Interviewer: The target is a resolvase/invertase-type recombinase catalytic domain-containing protein from Euryarchaeota: MQPKNEELLKFEGIISELKRRDIVVLTHRPTRWGYVVDAVIPSEKVVILKMPDFFKFGVAMRMLQDLTTKLNGDGYQVLMMPRRKMNAEQISAFCDEISVKSPVLAA

The starting nanobody, numbered sequentially along its chain, is: EVQLVESGGGVVQPGGSLRLSCAASGFSVSKNRMYWYRQAAGIERELIASISRVGRTDYVKSVKGRFTISRDNSENTMYLQMNSLRAEDTGLYYCATRENSLLGGDFIDHWGQGTLVTVSS

Folding the sequences together gives this model.
């Protein structure tokens, strides 16, 4: 298990890629409901969340669903970072869901 | 349940026009990135156009300037206006969207059944 360093590297990779695309990214932003979201992209109305480390089954999912509903109510789309390792191509593909800077990859 | 239903395909001569529709249910076209793909016989399905949640559009070179993606939020429908059609545009046209999973963060693809476009003289 490599939860903390892997999650941080993946998160930083996503933030770096968005910044290379000239997209303003705000990190560690508080909400009015007491949660801190990992990243906000105001121009696209997107919030990125890291996957939590623990599984209190039911409770963790209820909290994520409630936060997602509240953010959607404020006009934001919520994207969860994938649990798996991501290489540079996979990071770029994730960022494509946020911004159209990258060209469409050939299938 | 997410459903996508394409319509508007048909037979048209080179230089003609067609407008494809993608009627969505189970989600909002205004809140999701939407895609058009096409598949010619013997070739892998290729992405040709997309429209983002905030309305930004992107096209592959082969259709840019000829095809226009748009959506009507009140009808929950996406469109592809295809002008100056060529023989190489013949194929099955699919609309698609991608759902981000809260459980794993992966994207799940949702596809329509496809609508056939034939460009022949």
């Amino acid at each position: 298990m490599q939860p903390k360093n892997e999650e941080l590297l993946k998160f930083e990779g996503i933030i770096s890629e968005l910044k290379r695309r000239d997209i303003v990214v705000l990190t560690h932003r508080p909400t009015r409901w007491g949660y801190v979201v990992d990243a906000v992209i105001p121009s696209e109305k997107v919030v990125i969340l890291k996957m939590p480390d623990f599984f209190k089954f039911g409770v963790a999912m209820r909290m994520l669903q409630d936060l997602t509903t509240k953010l959607n109510g404020d006009g934001y789309q919520v994207l969860m970072m994938p649990r798996r390792k991501m290489n540079a191509e996979q990071i770029s593909a994730f960022c494509d869901e946020i911004s159209v800077k990258s060209p469409v990859l050939a299938a | 349940e997410v459903q996508l239903v394409e319509s508007g395909g048909g037979v048209v001569q080179p230089g003609g026009s067609l407008r494809l529709s993608c009627a969505a249910s189970g989600f909002s076209v205004s809140k999701n990135r939407m895609y058009w793909y096409r598949q010619a016989a013997g070739i892998e399905r290729e992405l040709i156009a997309s429209i983002s949640r905030v309305g930004r559009t992107d096209y592959v070179k082969s259709v840019k300037g000829r095809f226009t993606i748009s959506r009507d939020n009140s009808e929950n429908t996406m469109y592809l206006q295809m002008n100056s059609l060529r023989a190489e545009d013949t194929g099955l046209y699919y609309c698609a969207t991608r759902e981000n999973s809260l459980l794993g963060g992966d994207f799940i693809d949702h596809w329509g059944q496809g609508t056939l476009v034939t460009v022949s003289s």

Designer: All structures and binding outcomes here are predictions, with no measurements behind them.

Interviewer: Take S52Y with N100I. The binder's Ser52 grazes target Glu44, while its Asn100 rests against target Leu79 and Met80 and hydrogen-bonds to the Met80 backbone. What happens?

Designer: The pair is predicted to be damaging, so the starting design remains the baseline. The variant has no reliable pose. Isoleucine's side chain cannot form that hydrogen bond, and tyrosine may crowd its surroundings, but either replacement could be responsible.

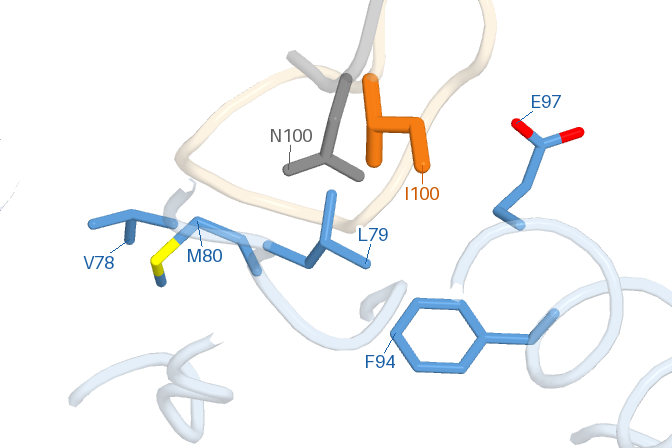
N100I overlaid on the baseline pose near target Leu79 and Met80, with the old side chain gray, the new one orange and target residues blue. In every panel, a dashed line is a polar contact in that particular model; some don't hold up in repeat predictions, and the text doesn't count them.

Interviewer: What about N100E alone, at that same contact with target Leu79 and Met80?

Designer: It is computed to be unfavorable, with no dependable placement. Asparagine's amide can donate a hydrogen bond, whereas charged glutamate cannot, and its charge probably sits poorly beside those hydrophobic residues.

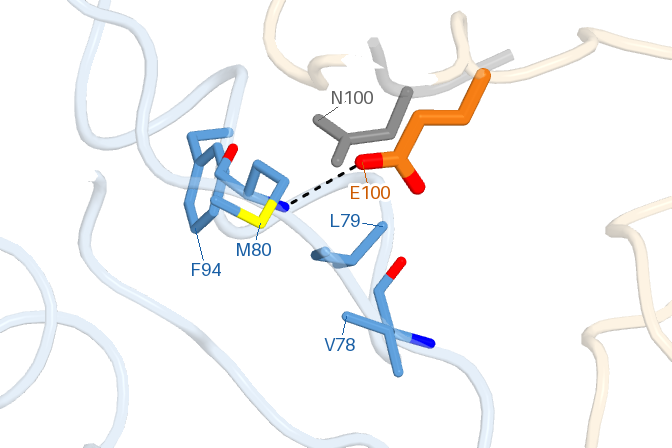
N100E beside target Val78, Leu79, Met80 and Phe94.

Interviewer: Consider R53V with L102F. Binder Arg53 hydrogen-bonds to the target backbone at Lys45 and Gly75 and leans on Gln77, while binder Leu102 touches target Met80.

Designer: Together they are predicted to be tolerated, without a gain, so neither is kept. Val53 retains the contact with target Gln77, and Phe102 lies against the target's helical Met61, Leu64 and Gln65. Both replacements may be neutral, or their effects may cancel.

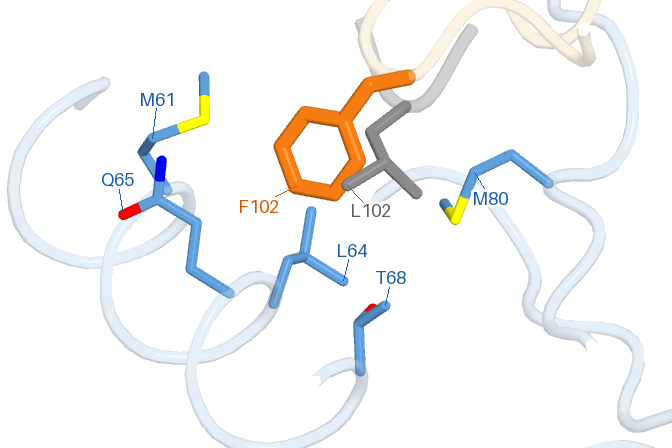
L102F among target Met61, Leu64, Gln65 and Met80.

Interviewer: Suppose L102F, next to target Met80, comes with D106P instead. Binder Asp106 forms a salt bridge with target Arg84.

Designer: That combination is expected to reduce affinity, and its pose is uncertain. Proline removes the negative charge and restricts the CDR3 backbone. Either effect could matter, although this variant does not separate them from the phenylalanine's.

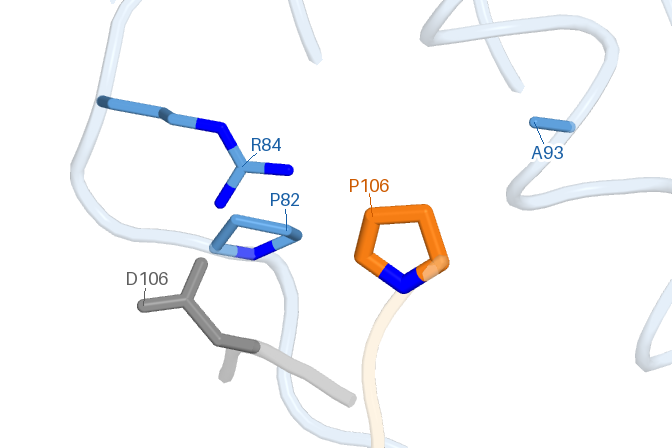
D106P superimposed on the baseline pose near target Pro82, Arg84 and Ala93.

Interviewer: How does R53E fare, replacing the arginine that reaches target Lys45, Gly75 and Gln77?

Designer: It is predicted to destabilize the complex. No trustworthy pose emerges, but target Glu44 lies nearby. Since valine is tolerated here in a pair, charge repulsion seems a likelier cause than the loss of arginine's hydrogen bonds.

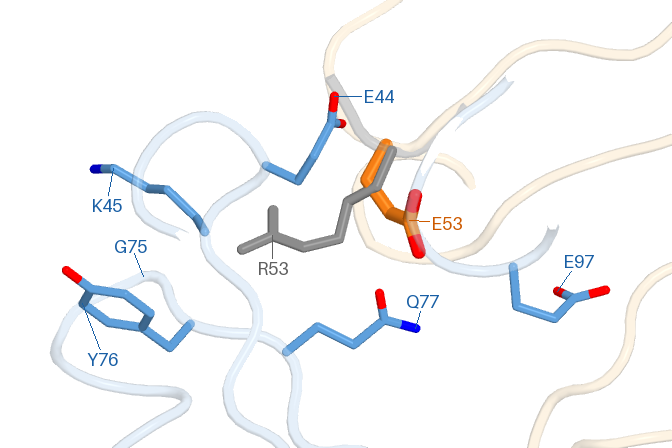
R53E on the baseline pose, with target Glu44, Lys45, Gly75 and Gln77.

Interviewer: And L102Y, at the leucine touching target Met80?

Designer: Tyrosine is predicted to be harmful, and its contacts cannot be assigned. It differs from phenylalanine only by a hydroxyl, which may be hard to accommodate against this largely hydrophobic patch.

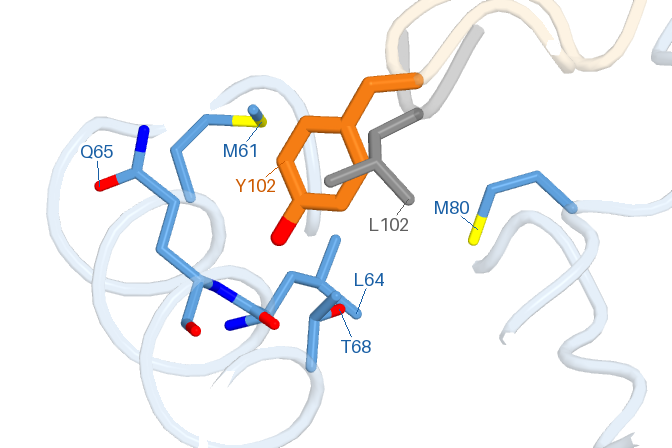
L102Y near target Met61, Leu64, Gln65 and Met80.

Interviewer: Binder Gly105 only brushes target Met51, Met80, Met81 and Pro82. What does G105R do?

Designer: The replacement is computed to be unfavorable, leaving no convincing pose. Glycine needs little room and permits unusual backbone angles, so a long, charged side chain may disturb the fit of CDR3.

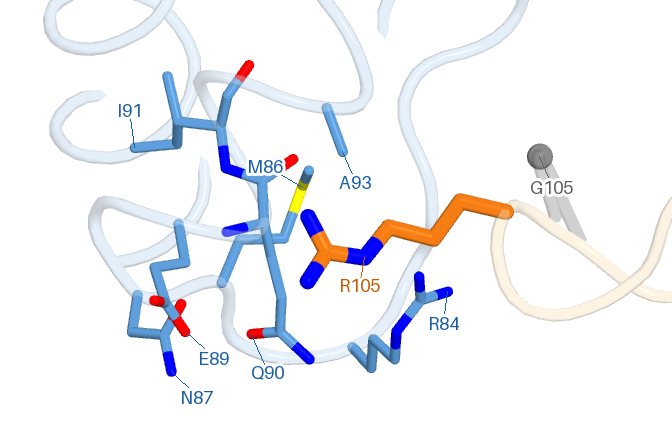
G105R laid over the baseline pose near target Arg84, Met86, Glu89 and Gln90.

Interviewer: In CDR1, Tyr35 hydrogen-bonds to target Glu97. What follows from Y35H?

Designer: Histidine is expected to reduce affinity. The shorter side chain may fall short of the glutamate, but without a reliable pose, it is unclear whether that explains the result.

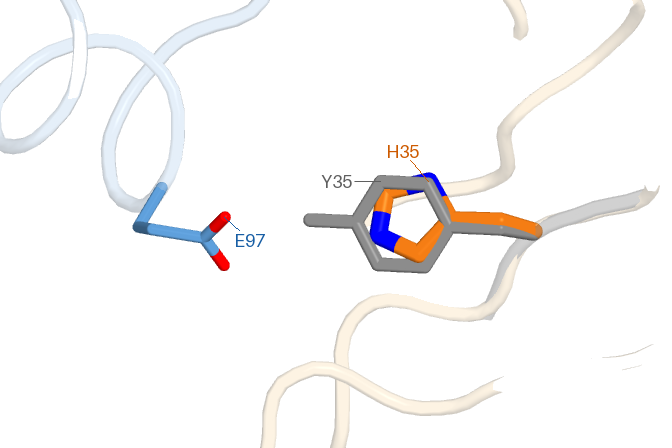
Y35H placed on the baseline pose beside target Glu97.

Interviewer: What about D58I? That CDR2 aspartate lightly touches target Val100, Ser102 and Val104.

Designer: It is predicted to be damaging, and the binder's placement becomes uncertain. Those faint contacts offer little explanation, though this position may prefer a polar side chain despite the neighboring valines.

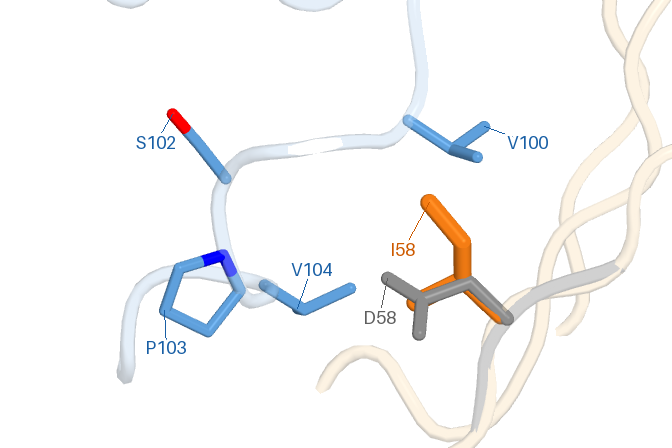
D58I overlaid on the baseline pose near target Val100, Ser102, Pro103 and Val104.

Interviewer: And Y35R, replacing the tyrosine that bonds to target Glu97?

Designer: Arginine is predicted to be advantageous, and this variant becomes the baseline. Arg35 forms a salt bridge with target Glu97 and a hydrogen bond to the backbone of target Asp96. Its reach and positive charge plausibly suit this acidic stretch of helix.

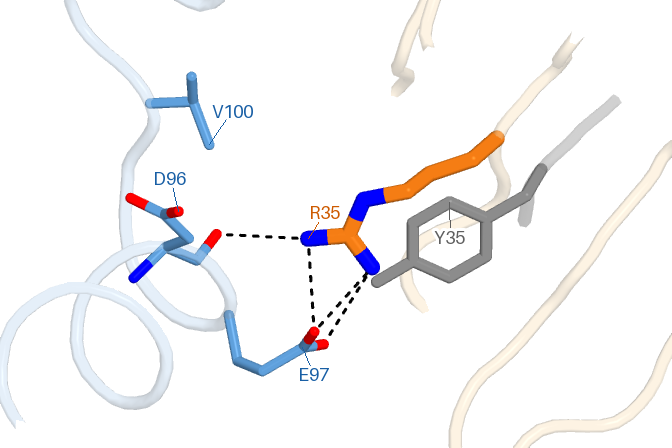
Y35R with target Asp96, Glu97 and Val100.

Interviewer: On that baseline, binder Asp58 just skims target Val100. How does D58N compare?

Designer: It is predicted to be harmless, with no advantage, so aspartate stays. Asn58 settles against target Val100 and Leu105, while binder Leu103 loses its backbone hydrogen bond to target Arg83. Set beside the isoleucine result, this suggests that polarity or shape matters more here than charge.

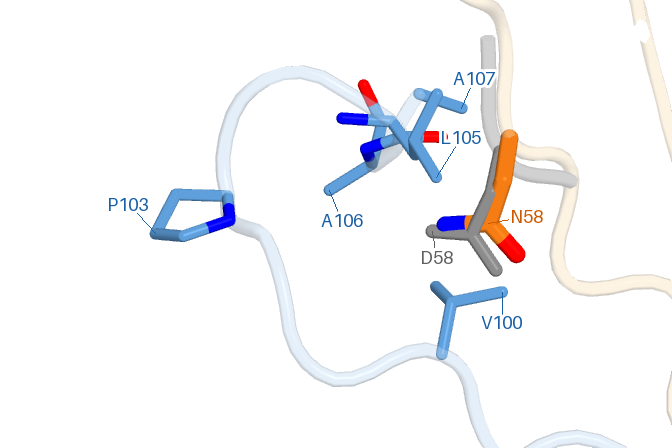
D58N near target Val100, Pro103 and Leu105.

Interviewer: Binder Phe107 sits against target Leu79, Phe94 and Glu97. What happens with F107R?

Designer: This is predicted to destabilize the complex severely, and no credible pose remains. The ring probably covers the hydrophobic surface of target Leu79 and Phe94. Arginine would be a poor substitute there, even with a glutamate nearby.

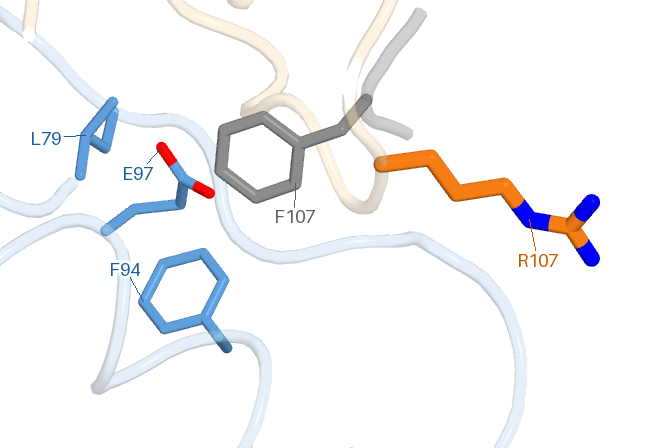
F107R superimposed on the baseline pose against target Leu79, Phe94 and Glu97.

Interviewer: Take R33V with R53K. Both binder arginines hydrogen-bond to the target backbone, Arg33 at Glu97 and Ile98, and Arg53 at Glu44, Lys45 and Gly75. Arg53 also touches target Gln77.

Designer: The pair is computed to be strongly unfavorable, with no dependable structure. Valine cannot reproduce Arg33's side-chain hydrogen bonds. That is my main suspect, since position 53 can do without arginine in another pair, but the effects are not isolated.

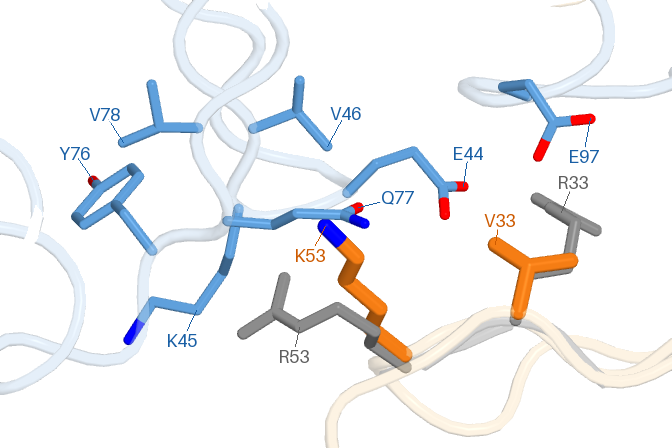
R53K and R33V on the baseline pose, with target Glu44, Lys45, Gln77 and Glu97.

Interviewer: What about K31L with G104T? Binder Lys31 has no lasting target contact, and binder Gly104 shares a backbone-to-backbone hydrogen bond with target Arg83.

Designer: They are expected to enhance affinity greatly, and both join Y35R in the baseline. Leu31 rests on target Asn72 and Gly75, Thr104 preserves the backbone bond, and binder Arg53 gains packing against target Lys45. Leucine may extend the interface while threonine stiffens the loop, but neither can be credited alone.

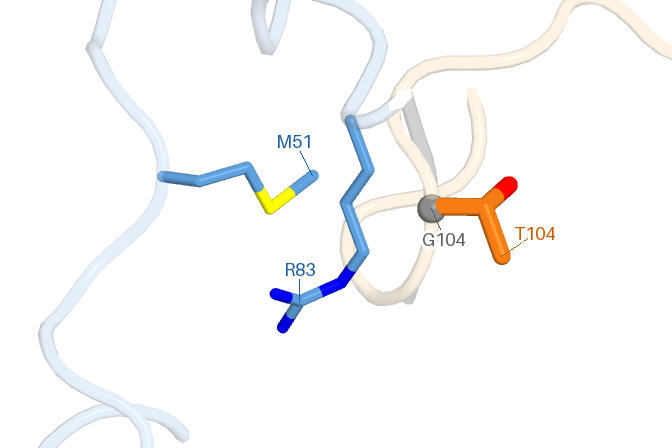
G104T beside target Met51 and Arg83.

Interviewer: Binder Arg98 lies against target Glu97 and forms a salt bridge with it. What does R98K do?

Designer: Lysine is predicted to be tolerated, leaving the baseline unchanged. It keeps the packing but loses the salt bridge, while binder Arg33 picks up target Val100. That bridge may be dispensable with other positive residues close by.

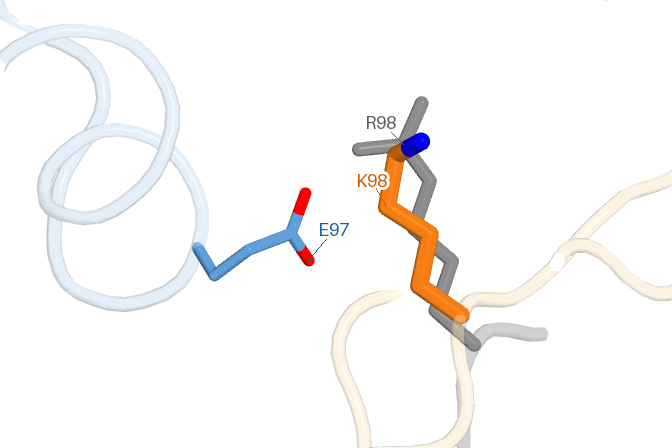
R98K next to target Glu97.

Interviewer: And R56P, where the binder's arginine makes a salt bridge with target Glu44?

Designer: The change is computed to be neutral and is not carried forward. Pro56 gives up the bridge and touches target Val100. The new packing may compensate, or the bridge may contribute little, as is common when charges are exposed to water.

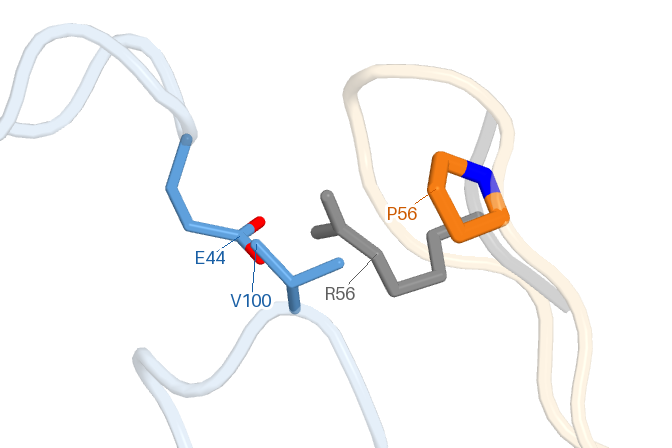
R56P with target Glu44 and Val100.

Interviewer: How about R53V alone? Binder Arg53 now hydrogen-bonds to the target backbone at Glu44, Lys45 and Gly75, and lies against target Glu44, Lys45, Tyr76 and Gln77.

Designer: Valine is predicted to be helpful and enters the baseline. It touches only target Gln77, while binder Arg33 gains a hydrogen bond to the backbone of target Glu97. The contacts alone do not explain the gain. Perhaps a compact, uncharged residue avoids the cost of immobilizing arginine and stripping away its water.

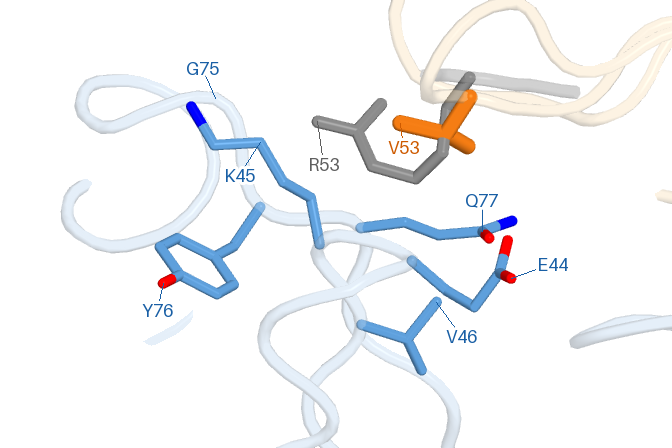
R53V among target Glu44, Lys45, Gly75, Tyr76 and Gln77.

Interviewer: What happens with D106N, at the salt bridge to target Arg84?

Designer: It is predicted to be harmless, but no better, so Asp106 remains. Asparagine hydrogen-bonds to the same arginine, while binder Leu103 loses touch with target Met61. A neutral polar partner apparently suffices, so lost charge alone is unlikely to explain the earlier variant containing D106P.

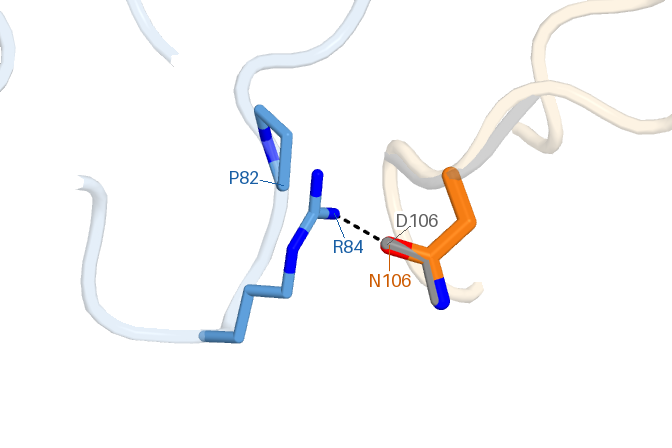
D106N near target Pro82 and Arg84.

Interviewer: Consider R35N with L102F. Binder Arg35 has its salt bridge to target Glu97, and binder Leu102 touches target Met80.

Designer: The pair is expected to leave affinity about the same, and the baseline holds. Asn35 has no persistent contact, while Phe102 spans target Met61, Leu64, Gln65 and Met80. Binder Arg33 loses its bond to the target's Glu97 backbone, and binder Asn100 and Leu103 lose packing against target Met80 and Met61, respectively. The ring may offset these losses, or the salt bridge may be less important in this baseline.

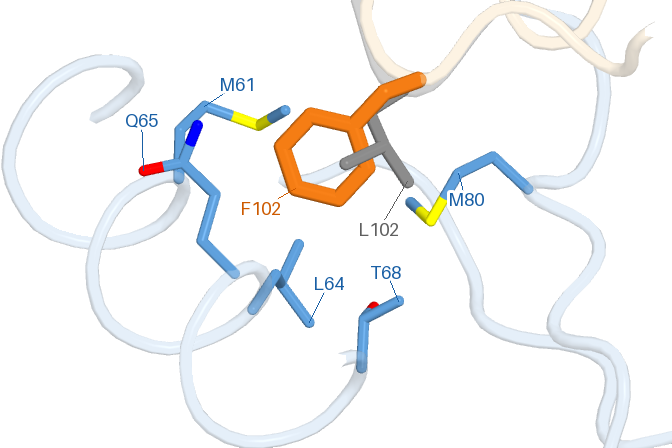
L102F against target Met61, Leu64, Gln65, Thr68 and Met80.

Interviewer: Which design comes out best overall?

Designer: The one carrying K31L, Y35R, R53V and G104T. It is computed to be far more favorable than the start, with a confidently modelled interface. Its sequence is: EVQLVESGGGVVQPGGSLRLSCAASGFSVSLNRMRWYRQAAGIERELIASISVVGRTDYVKSVKGRFTISRDNSENTMYLQMNSLRAEDTGLYYCATRENSLLTGDFIDHWGQGTLVTVSS

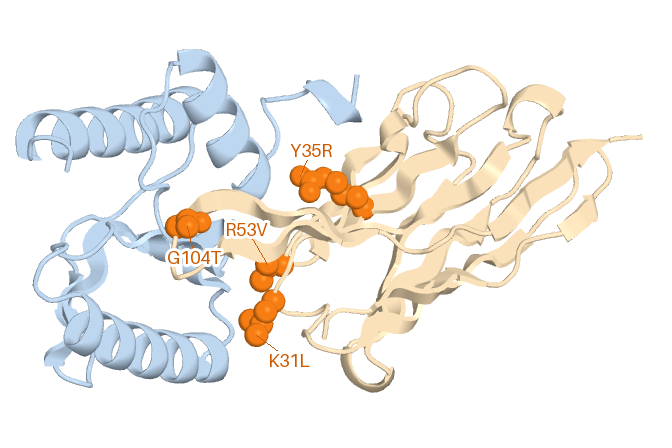
The whole final complex, with the target pale blue, the binder pale orange and the side chains that differ from the start as orange spheres.

Interviewer: What does this target want from a binder?

Designer: The predictions favor a CDR3 that combines hydrophobic packing with hydrogen bonds to the target backbone. Binder Phe107 covers target Leu79 and Phe94, Asn100 bonds to the backbone of target Met80, and Leu102 and Leu103 cover the patch formed by target Met80, Phe57 and Met61. The binder's backbone at 103 and 104 holds target Arg83, with glycine preferred to arginine at 105, and either aspartate or asparagine at 106 facing target Arg84.

Around target Glu97, they favor binder arginines at 33, 35 and 98, although not every salt bridge is needed. They also favor compact valine at binder position 53, and Leu31 together with Thr104.

On the binder, they argue against glutamate at 53 or 100, histidine at 35, isoleucine at 58 and tyrosine at 102. The largest predicted penalties come from putting arginine in place of Phe107 and from combining R33V with R53K.